Biochemist: The problem is how to grip a patch of helix and strand where greasy leucines and valine sit among charged glutamates and exposed backbone. The target is acetolactate synthase from Paenibacillus, possibly just one domain, and the binder is a nanobody.

Target: MMSQTFCILVNDNQDVLPRVIGVIMRRVLNIESLTWGKVEDGVNKIKVTISGDEARLSRIPLQIEKIIEVISVSLIEE

Starting binder: QVQLVESGGGLVQAGDSLRVSCAGSGFRFSFYPMGWFRQAPGKEREFVASILPDDSTDYADSVRGRFTISRDNAESMMYLQMNSLKPEDTAVYYCAASGTHSGDYSTVEAYTYWGQGTQVTVSS

The predicted pose of the binder on its target:
């Protein structure tokens, strides 16, 4: 069991947060913490710490980046 | 801190094979998109190959079928096997890693971390 924190920049609309959460939950991963906040007009940030199997965890950014509103998914090393 | 160090470059004859290596430290190797780029004198740094966390790969058309990218996550090593080398493959070869997933890994702008490069020279 491993954890990783990601910073996800998104174009803001009402559906993007549920879509990101859905992608994570469908992969049998656990959300340990999540913050949602505005960065600038029309752009929000999701900072999420996810735990689970390493193979699923390392690949989840590839699935999240396919969401049309997602600008980028950055790895946060702590 | 993230560090990337290339090795294995050298002088070879056209038609030869050569393997260059990239040693990574300071990050979880399996999580990062990684790639190889090259730069000949007086030219822009150009894409050679990429490998993603799901082990999918991509290659520039000029090297497809001749070069193979691979990695060993346990040893934190990435490799580029270069077969059927041509004089136009002469360049400094750089390994690169991205801390950010943005959908296109064939551009210099996609990568945040770079090695210092290893020289590959192919004589005719």
């Amino acid at each position: 069991m491993m954890s990783q924190t990601f910073c996800i920049l998104v174009n803001d609309n009402q559906d993007v947060l549920p879509r990101v959460i859905g992608v994570i939950m469908r992969r049998v991963l656990n959300i340990e913490s999540l913050t949602w906040g505005k960065v600038e007009d029309g752009v929000n940030k999701i900072k999420v710490t996810i735990s689970g199997d390493e193979a699923r965890l390392s690949r989840i950014p590839l699935q999240i980046e396919k969401i049309i509103e997602v600008i980028s998914v950055s790895l946060i090393e702590e | 801190q993230v560090q990337l160090v290339e090795s294995g470059g050298g002088l070879v004859q056209a038609g030869d094979s050569l393997r260059v290596s990239c040693a990574g430290s300071g990050f979880r190797f399996s999580f990062y998109p990684m790639g190889w780029f090259r730069q000949a004198p007086g030219k822009e740094r150009e894409f050679v190959a990429s490998i993603l966390p799901d082990d999918s790969t991509d290659y520039a058309d000029s090297v497809r079928g001749r070069f193979t990218i691979s990695r060993d996550n346990a040893e934190s090593m990435m490799y580029l096997q270069m077969n059927s080398l041509k004089p136009e493959d002469t360049a400094v070869y750089y390994c690169a890693a991205s801390g950010t997933h943005s959908g296109d890994y064939s551009t210099v702008e996609a990568y945040t971390y770079w090695g210092q490069g290893t020289q590959v020279t192919v004589s005719s």

Structural biologist: All structures and binding changes here are computed, with no measurement to confirm them. Numbering runs sequentially along each chain, without an antibody scheme. Each round is compared with the reference, the best design so far, initially the starting binder.

Biochemist: Would changing the binder's Tyr32 to Phe, in CDR1, strengthen its grip?

Structural biologist: No, the predicted grip is much weaker. Both rings lie against the target's Leu75, but only tyrosine has a hydroxyl to hydrogen-bond with the target's Glu77. The binder's His101 also loses contact with target Leu62. The hydroxyl seems to help seat the binder, and Tyr32 stays.

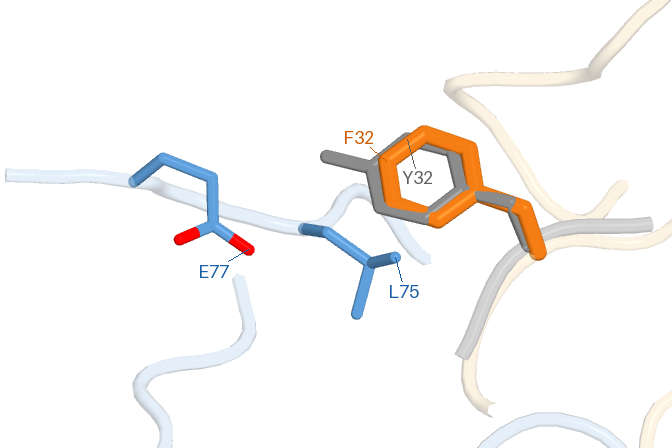
Binder Tyr32 to Phe beside target Leu75 and Glu77, with the old side chain gray, the new one orange and target residues blue. Here and below, any dashes link polar atoms that lie close in one sampled model; the discussion ignores those that don't recur across predictions.

Biochemist: Suppose the binder carries Arg28 to Thr in CDR1 and His101 to Phe in CDR3. Does it bind more poorly?

Structural biologist: No, it is predicted to bind better, and becomes the reference. Arg28 rests on the target's Met2 and hydrogen-bonds to its Gln4 and Ser3 backbone, whereas threonine only grazes Met2 and Glu54. Phe101 keeps histidine's contacts with target Pro61 and Leu62 and its backbone hydrogen bond to Val73, while adding packing against Val73 and Leu75. A nonpolar ring plausibly suits that greasy surface, but the two substitutions come together, so neither can take the credit alone.

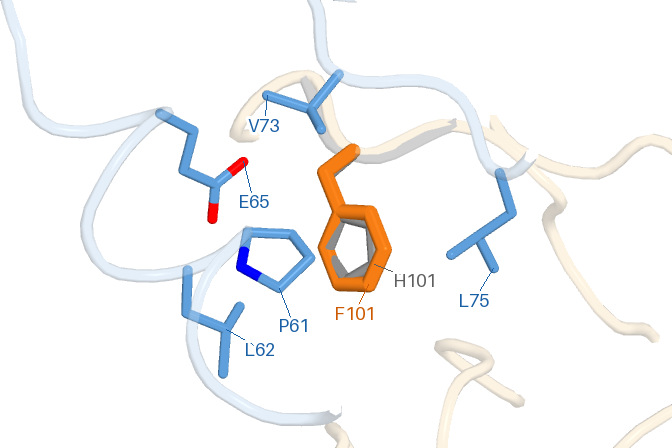
Binder His101 to Phe among target Pro61, Leu62, Glu65, Val73 and Leu75.

Biochemist: What happens to binding with Ser102 to Glu, the binder's next CDR3 position?

Structural biologist: Predicted binding increases, and Glu102 joins the reference. Serine's backbone hydrogen-bonds to the target's Glu65; glutamate gives that up and lies against the target's Ser72. The longer side chain may help by reaching the strand, as no salt bridge appears.

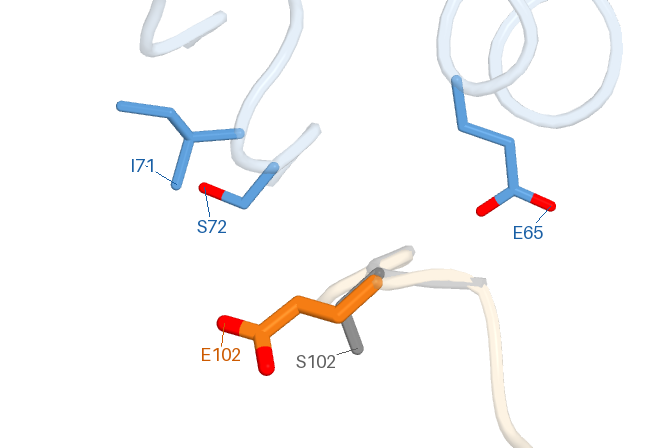
Binder Ser102 to Glu near target Glu65, Ile71 and Ser72.

Biochemist: Would Thr100 to Asn, also in the binder's CDR3, tighten its hold?

Structural biologist: No, the modelled hold is far weaker, so Thr100 remains. Both residues hydrogen-bond to the target's Ser74, and the contacts don't explain the loss. Threonine's branched side chain may favor the extended backbone that lets its neighbors pair with the target's strand.

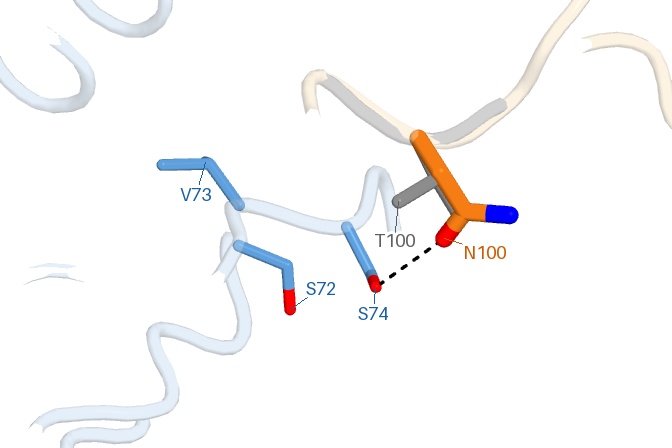
Binder Thr100 to Asn alongside target Ser72, Val73 and Ser74.

Biochemist: Suppose the binder has Asp54 to Leu in CDR2 and Gly99 to Ala in CDR3. Is it a poorer binder?

Structural biologist: Yes, a much poorer one by prediction, with no reliable bound arrangement. In the unchanged reference, Asp54 lies against the target's Arg59 and Leu62, and Gly99 makes a backbone hydrogen bond with its Leu75. Leucine removes a negative charge beside arginine, and alanine's methyl could crowd the backbone pairing. Either or both could be responsible.

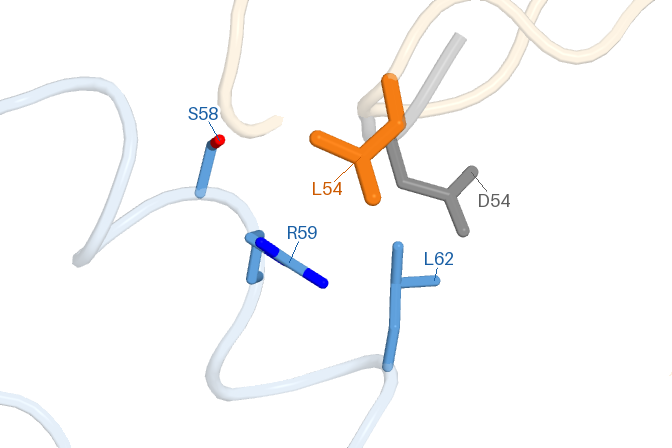
Binder Asp54 to Leu near target Ser58, Arg59 and Leu62.

Biochemist: If the binder's Gly103 goes to Arg, in CDR3, what happens to binding?

Structural biologist: It is predicted to fall sharply, so glycine is kept. The Gly103 backbone hydrogen-bonds to the target's Glu65. Arginine, despite its complementary charge, merely brushes Glu65 and Val70, and the binder's Glu102 loses contact with target Ser72. The loop may need a conformation that glycine adopts more easily.

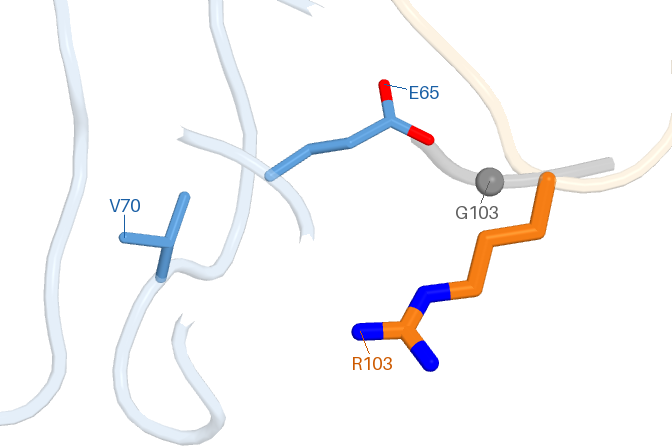
Binder Gly103 to Arg near target Glu65 and Val70.

Biochemist: Would Ser30 to Glu, in the binder's CDR1, strengthen the grip?

Structural biologist: No, it greatly weakens the predicted grip, and the complex cannot be modelled with confidence. Ser30 hydrogen-bonds to the target's Glu54. Glutamate would replace a small donor with a longer side chain carrying the same charge as its partner, so repulsion or crowding is plausible. Ser30 stays.

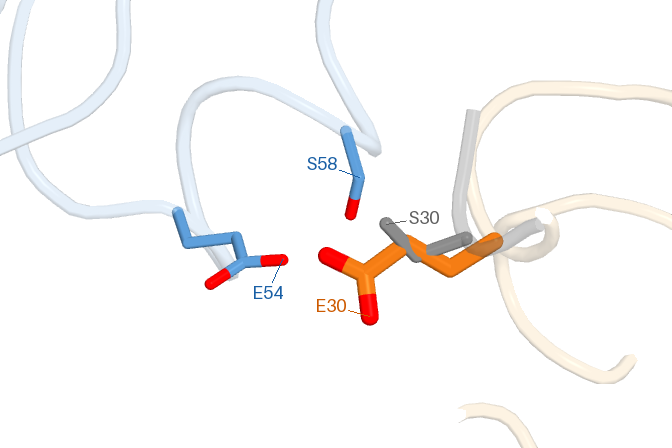
Binder Ser30 to Glu near target Glu54 and Ser58.

Biochemist: Suppose the binder's CDR1 carries Ser30 to His with Tyr32 to Val. Does binding suffer?

Structural biologist: Yes, it is expected to suffer badly, and no dependable placement emerges. Histidine may be too bulky to reproduce serine's bond to the target's Glu54. Valine lacks both the ring that covers target Leu75 and the hydroxyl that reaches Glu77. Their separate effects are unknown, and neither is retained.

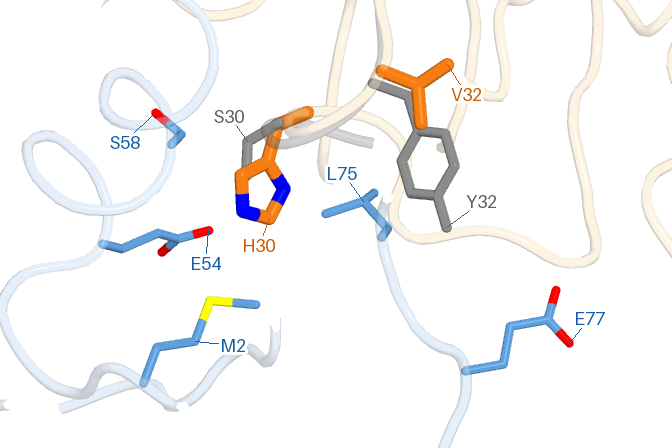
Binder Ser30 to His and Tyr32 to Val, with target Met2, Glu54, Ser58, Leu75 and Glu77.

Biochemist: What does Ser98 to Thr, in the binder's CDR3, do to binding?

Structural biologist: Computed binding increases, and Thr98 enters the reference. Serine only skims the target's Leu75, and threonine makes no consistent target contact, so the interface offers no direct explanation. The added methyl might steady the loop from within the binder.

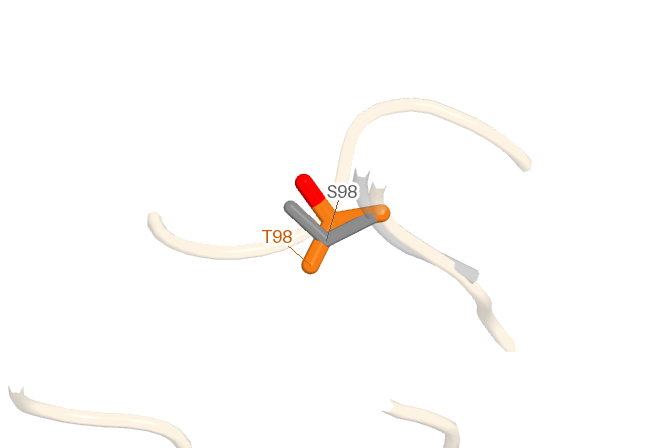
Binder Ser98 to Thr, with no target residue close enough to be drawn.

Biochemist: Would Phe31 to Tyr in the binder's CDR1, together with Tyr105 to Ser in CDR3, improve its hold?

Structural biologist: No, the predicted hold is far weaker, with no trustworthy bound position. In the reference, which stands, Phe31 nestles among the target's Met2, Gln4, Leu57, Ser58 and Leu75, while Tyr105 both rests on and hydrogen-bonds to its Glu65. A hydroxyl may fit poorly in the first site, and serine is probably too short for the second. This round cannot separate the two.

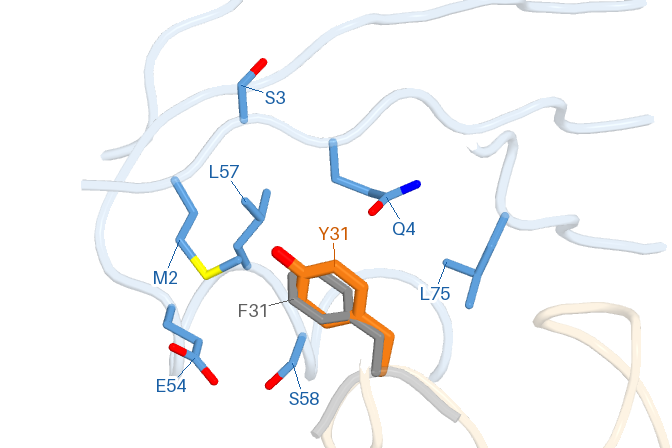
Binder Phe31 to Tyr, laid onto the earlier design's pose, with target Met2, Gln4, Leu57, Ser58 and Leu75.

Biochemist: Suppose the binder's Phe101 goes to Tyr. Does that make a poorer binder?

Structural biologist: Yes, a poorer one in the prediction, so Phe101 is kept. Tyrosine retains the contacts with target Pro61, Leu62 and Val73, including the backbone bond, but trades Leu75 for Glu65. Elsewhere, binder Thr28 and Phe31 gain packing on target Met2 and Phe6 respectively, while binder Pro53 leaves target Ser58. The hydroxyl seems to shift the ring away from part of the greasy surface, and the new contacts apparently don't compensate.

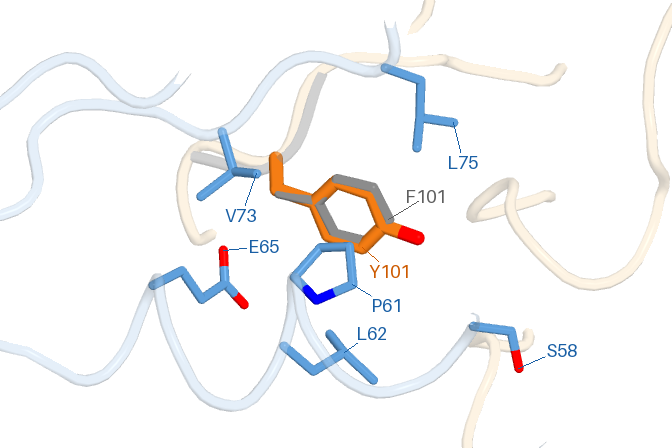
Binder Phe101 to Tyr among target Ser58, Pro61, Leu62, Glu65, Val73 and Leu75.

Biochemist: What happens to binding with the binder's Phe31 to His?

Structural biologist: Predicted binding drops steeply, leaving no confident model of the complex, and Phe31 stays. Histidine is aromatic too, but smaller and more polar. It probably fills the space between the target's Met2, Leu57 and Leu75 less well and is harder to strip of water.

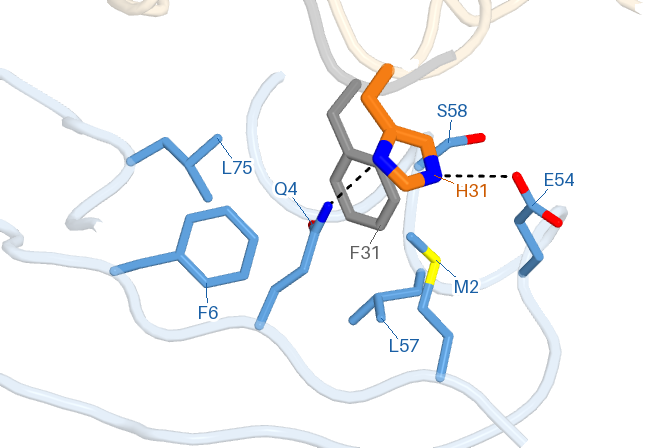
Binder Phe31 to His among target Met2, Gln4, Phe6, Leu57, Ser58 and Leu75.

Biochemist: Would the binder's Phe101 to Val strengthen the grip?

Structural biologist: No, the computed grip is much weaker, and the reference holds. Valine keeps the backbone bond to target Val73 and touches Pro61, Leu62 and Glu65, but no longer packs against Val73 or Leu75. Binder Phe31 picks up target Phe6, yet binder Pro53 loses target Ser58, and binder Gly103 and Tyr105 both lose their hydrogen bonds to Glu65. Being nonpolar seems insufficient here without the ring's reach.

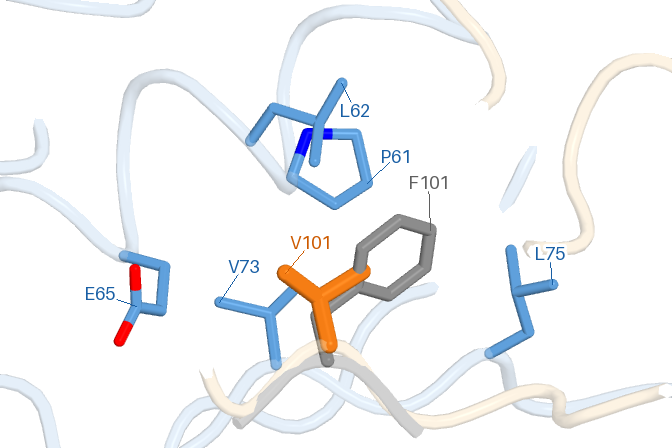
Binder Phe101 to Val among target Pro61, Leu62, Glu65, Val73 and Leu75.

Biochemist: Suppose the binder reverts, with Glu102 to Ser. Does it bind less well?

Structural biologist: Yes, it is predicted to bind less well, so Glu102 remains. The backbone hydrogen bond to the target's Glu65 returns, and the packing on its Ser72 goes. This mirrors the earlier round, now with Thr98 present, and suggests that regaining a hydrogen bond need not repay lost packing.

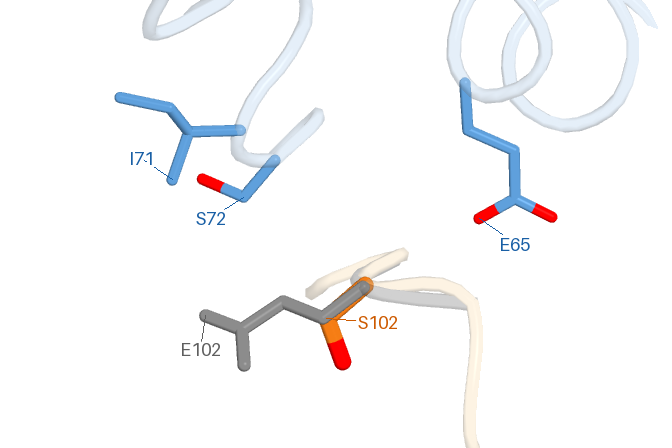
Binder Glu102 to Ser near target Glu65, Ile71 and Ser72.

Biochemist: If the binder takes both Asp54 to Gln and Phe101 to Gln, what happens to binding?

Structural biologist: It is expected to decrease greatly, with no convincing bound arrangement, and neither is adopted. One glutamine removes the charge beside the target's Arg59. The other puts a polar amide where the ring covers target Pro61, Leu62, Val73 and Leu75. The other substitutions at binder position 101 make that change suspect, but Asp54 could matter too.

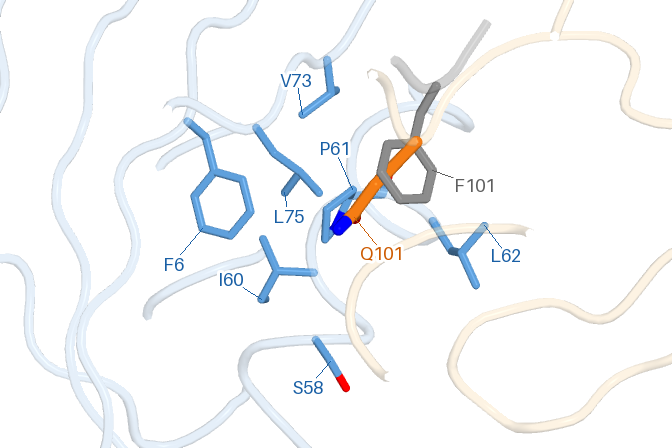
Binder Phe101 to Gln, laid onto the earlier design's pose, with target Pro61, Leu62, Val73 and Leu75.

Biochemist: Would the binder's Phe31 to Val with Thr100 to Tyr tighten its hold?

Structural biologist: No, the predicted hold is far weaker, the binder's placement is uncertain, and the reference is unchanged. Valine would probably underfill the space by the target's Met2, Leu57 and Leu75. Tyrosine puts a large ring where threonine hydrogen-bonds to target Ser74. The blame cannot be divided between them.

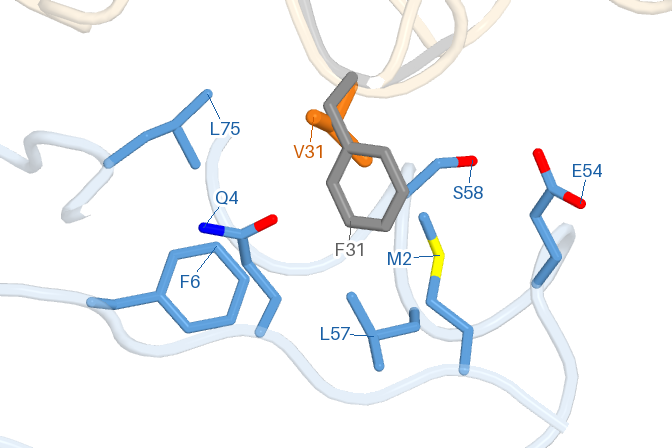
Binder Phe31 to Val among target Met2, Gln4, Phe6, Leu57, Ser58 and Leu75.

Biochemist: Which design is best overall?

Structural biologist: The one carrying Arg28 to Thr, Ser98 to Thr, His101 to Phe and Ser102 to Glu. It is predicted to bind far better than the starting binder, with a confidently modelled interface.

Final binder: QVQLVESGGGLVQAGDSLRVSCAGSGFTFSFYPMGWFRQAPGKEREFVASILPDDSTDYADSVRGRFTISRDNAESMMYLQMNSLKPEDTAVYYCAATGTFEGDYSTVEAYTYWGQGTQVTVSS

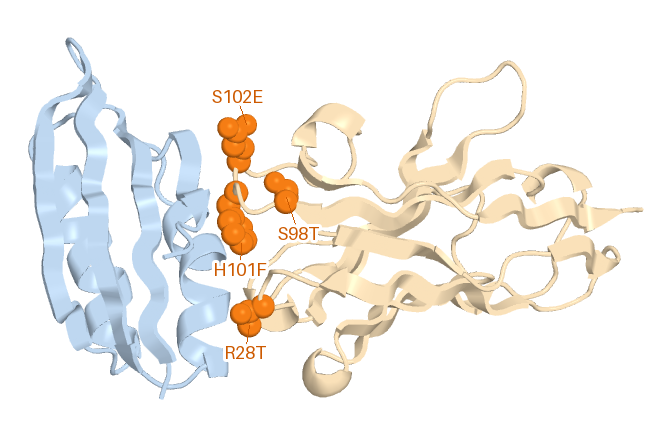
The final complex, with the target pale blue, the binder pale orange and side chains that differ from the start as orange spheres.

Biochemist: So what does this target want from a binder?

Structural biologist: The predictions favor phenylalanine at binder positions 31 and 101, both touching the target's Leu75, with the first also against Met2 and Leu57 and the second against Pro61, Leu62 and Val73. Around them they favor hydroxyls facing the target's glutamates: Ser30 to Glu54, Tyr32 to Glu77 and Tyr105 to Glu65. Binder Leu52, Pro53 and Asp54 cover target Leu62, though neither these nor Tyr105 is ever changed alone.

Along the target's strand, the preferred binder pairs its backbone through Gly99 and Phe101, with Thr100 bonding to target Ser74 and Glu102 resting on Ser72. Thr98 seems to help indirectly, and Gly103 offers its backbone to target Glu65. The predictions argue against smaller or more polar replacements for either phenylalanine, removing the Tyr32 hydroxyl, an acid facing target Glu54, asparagine at binder position 100, and arginine in place of Gly103.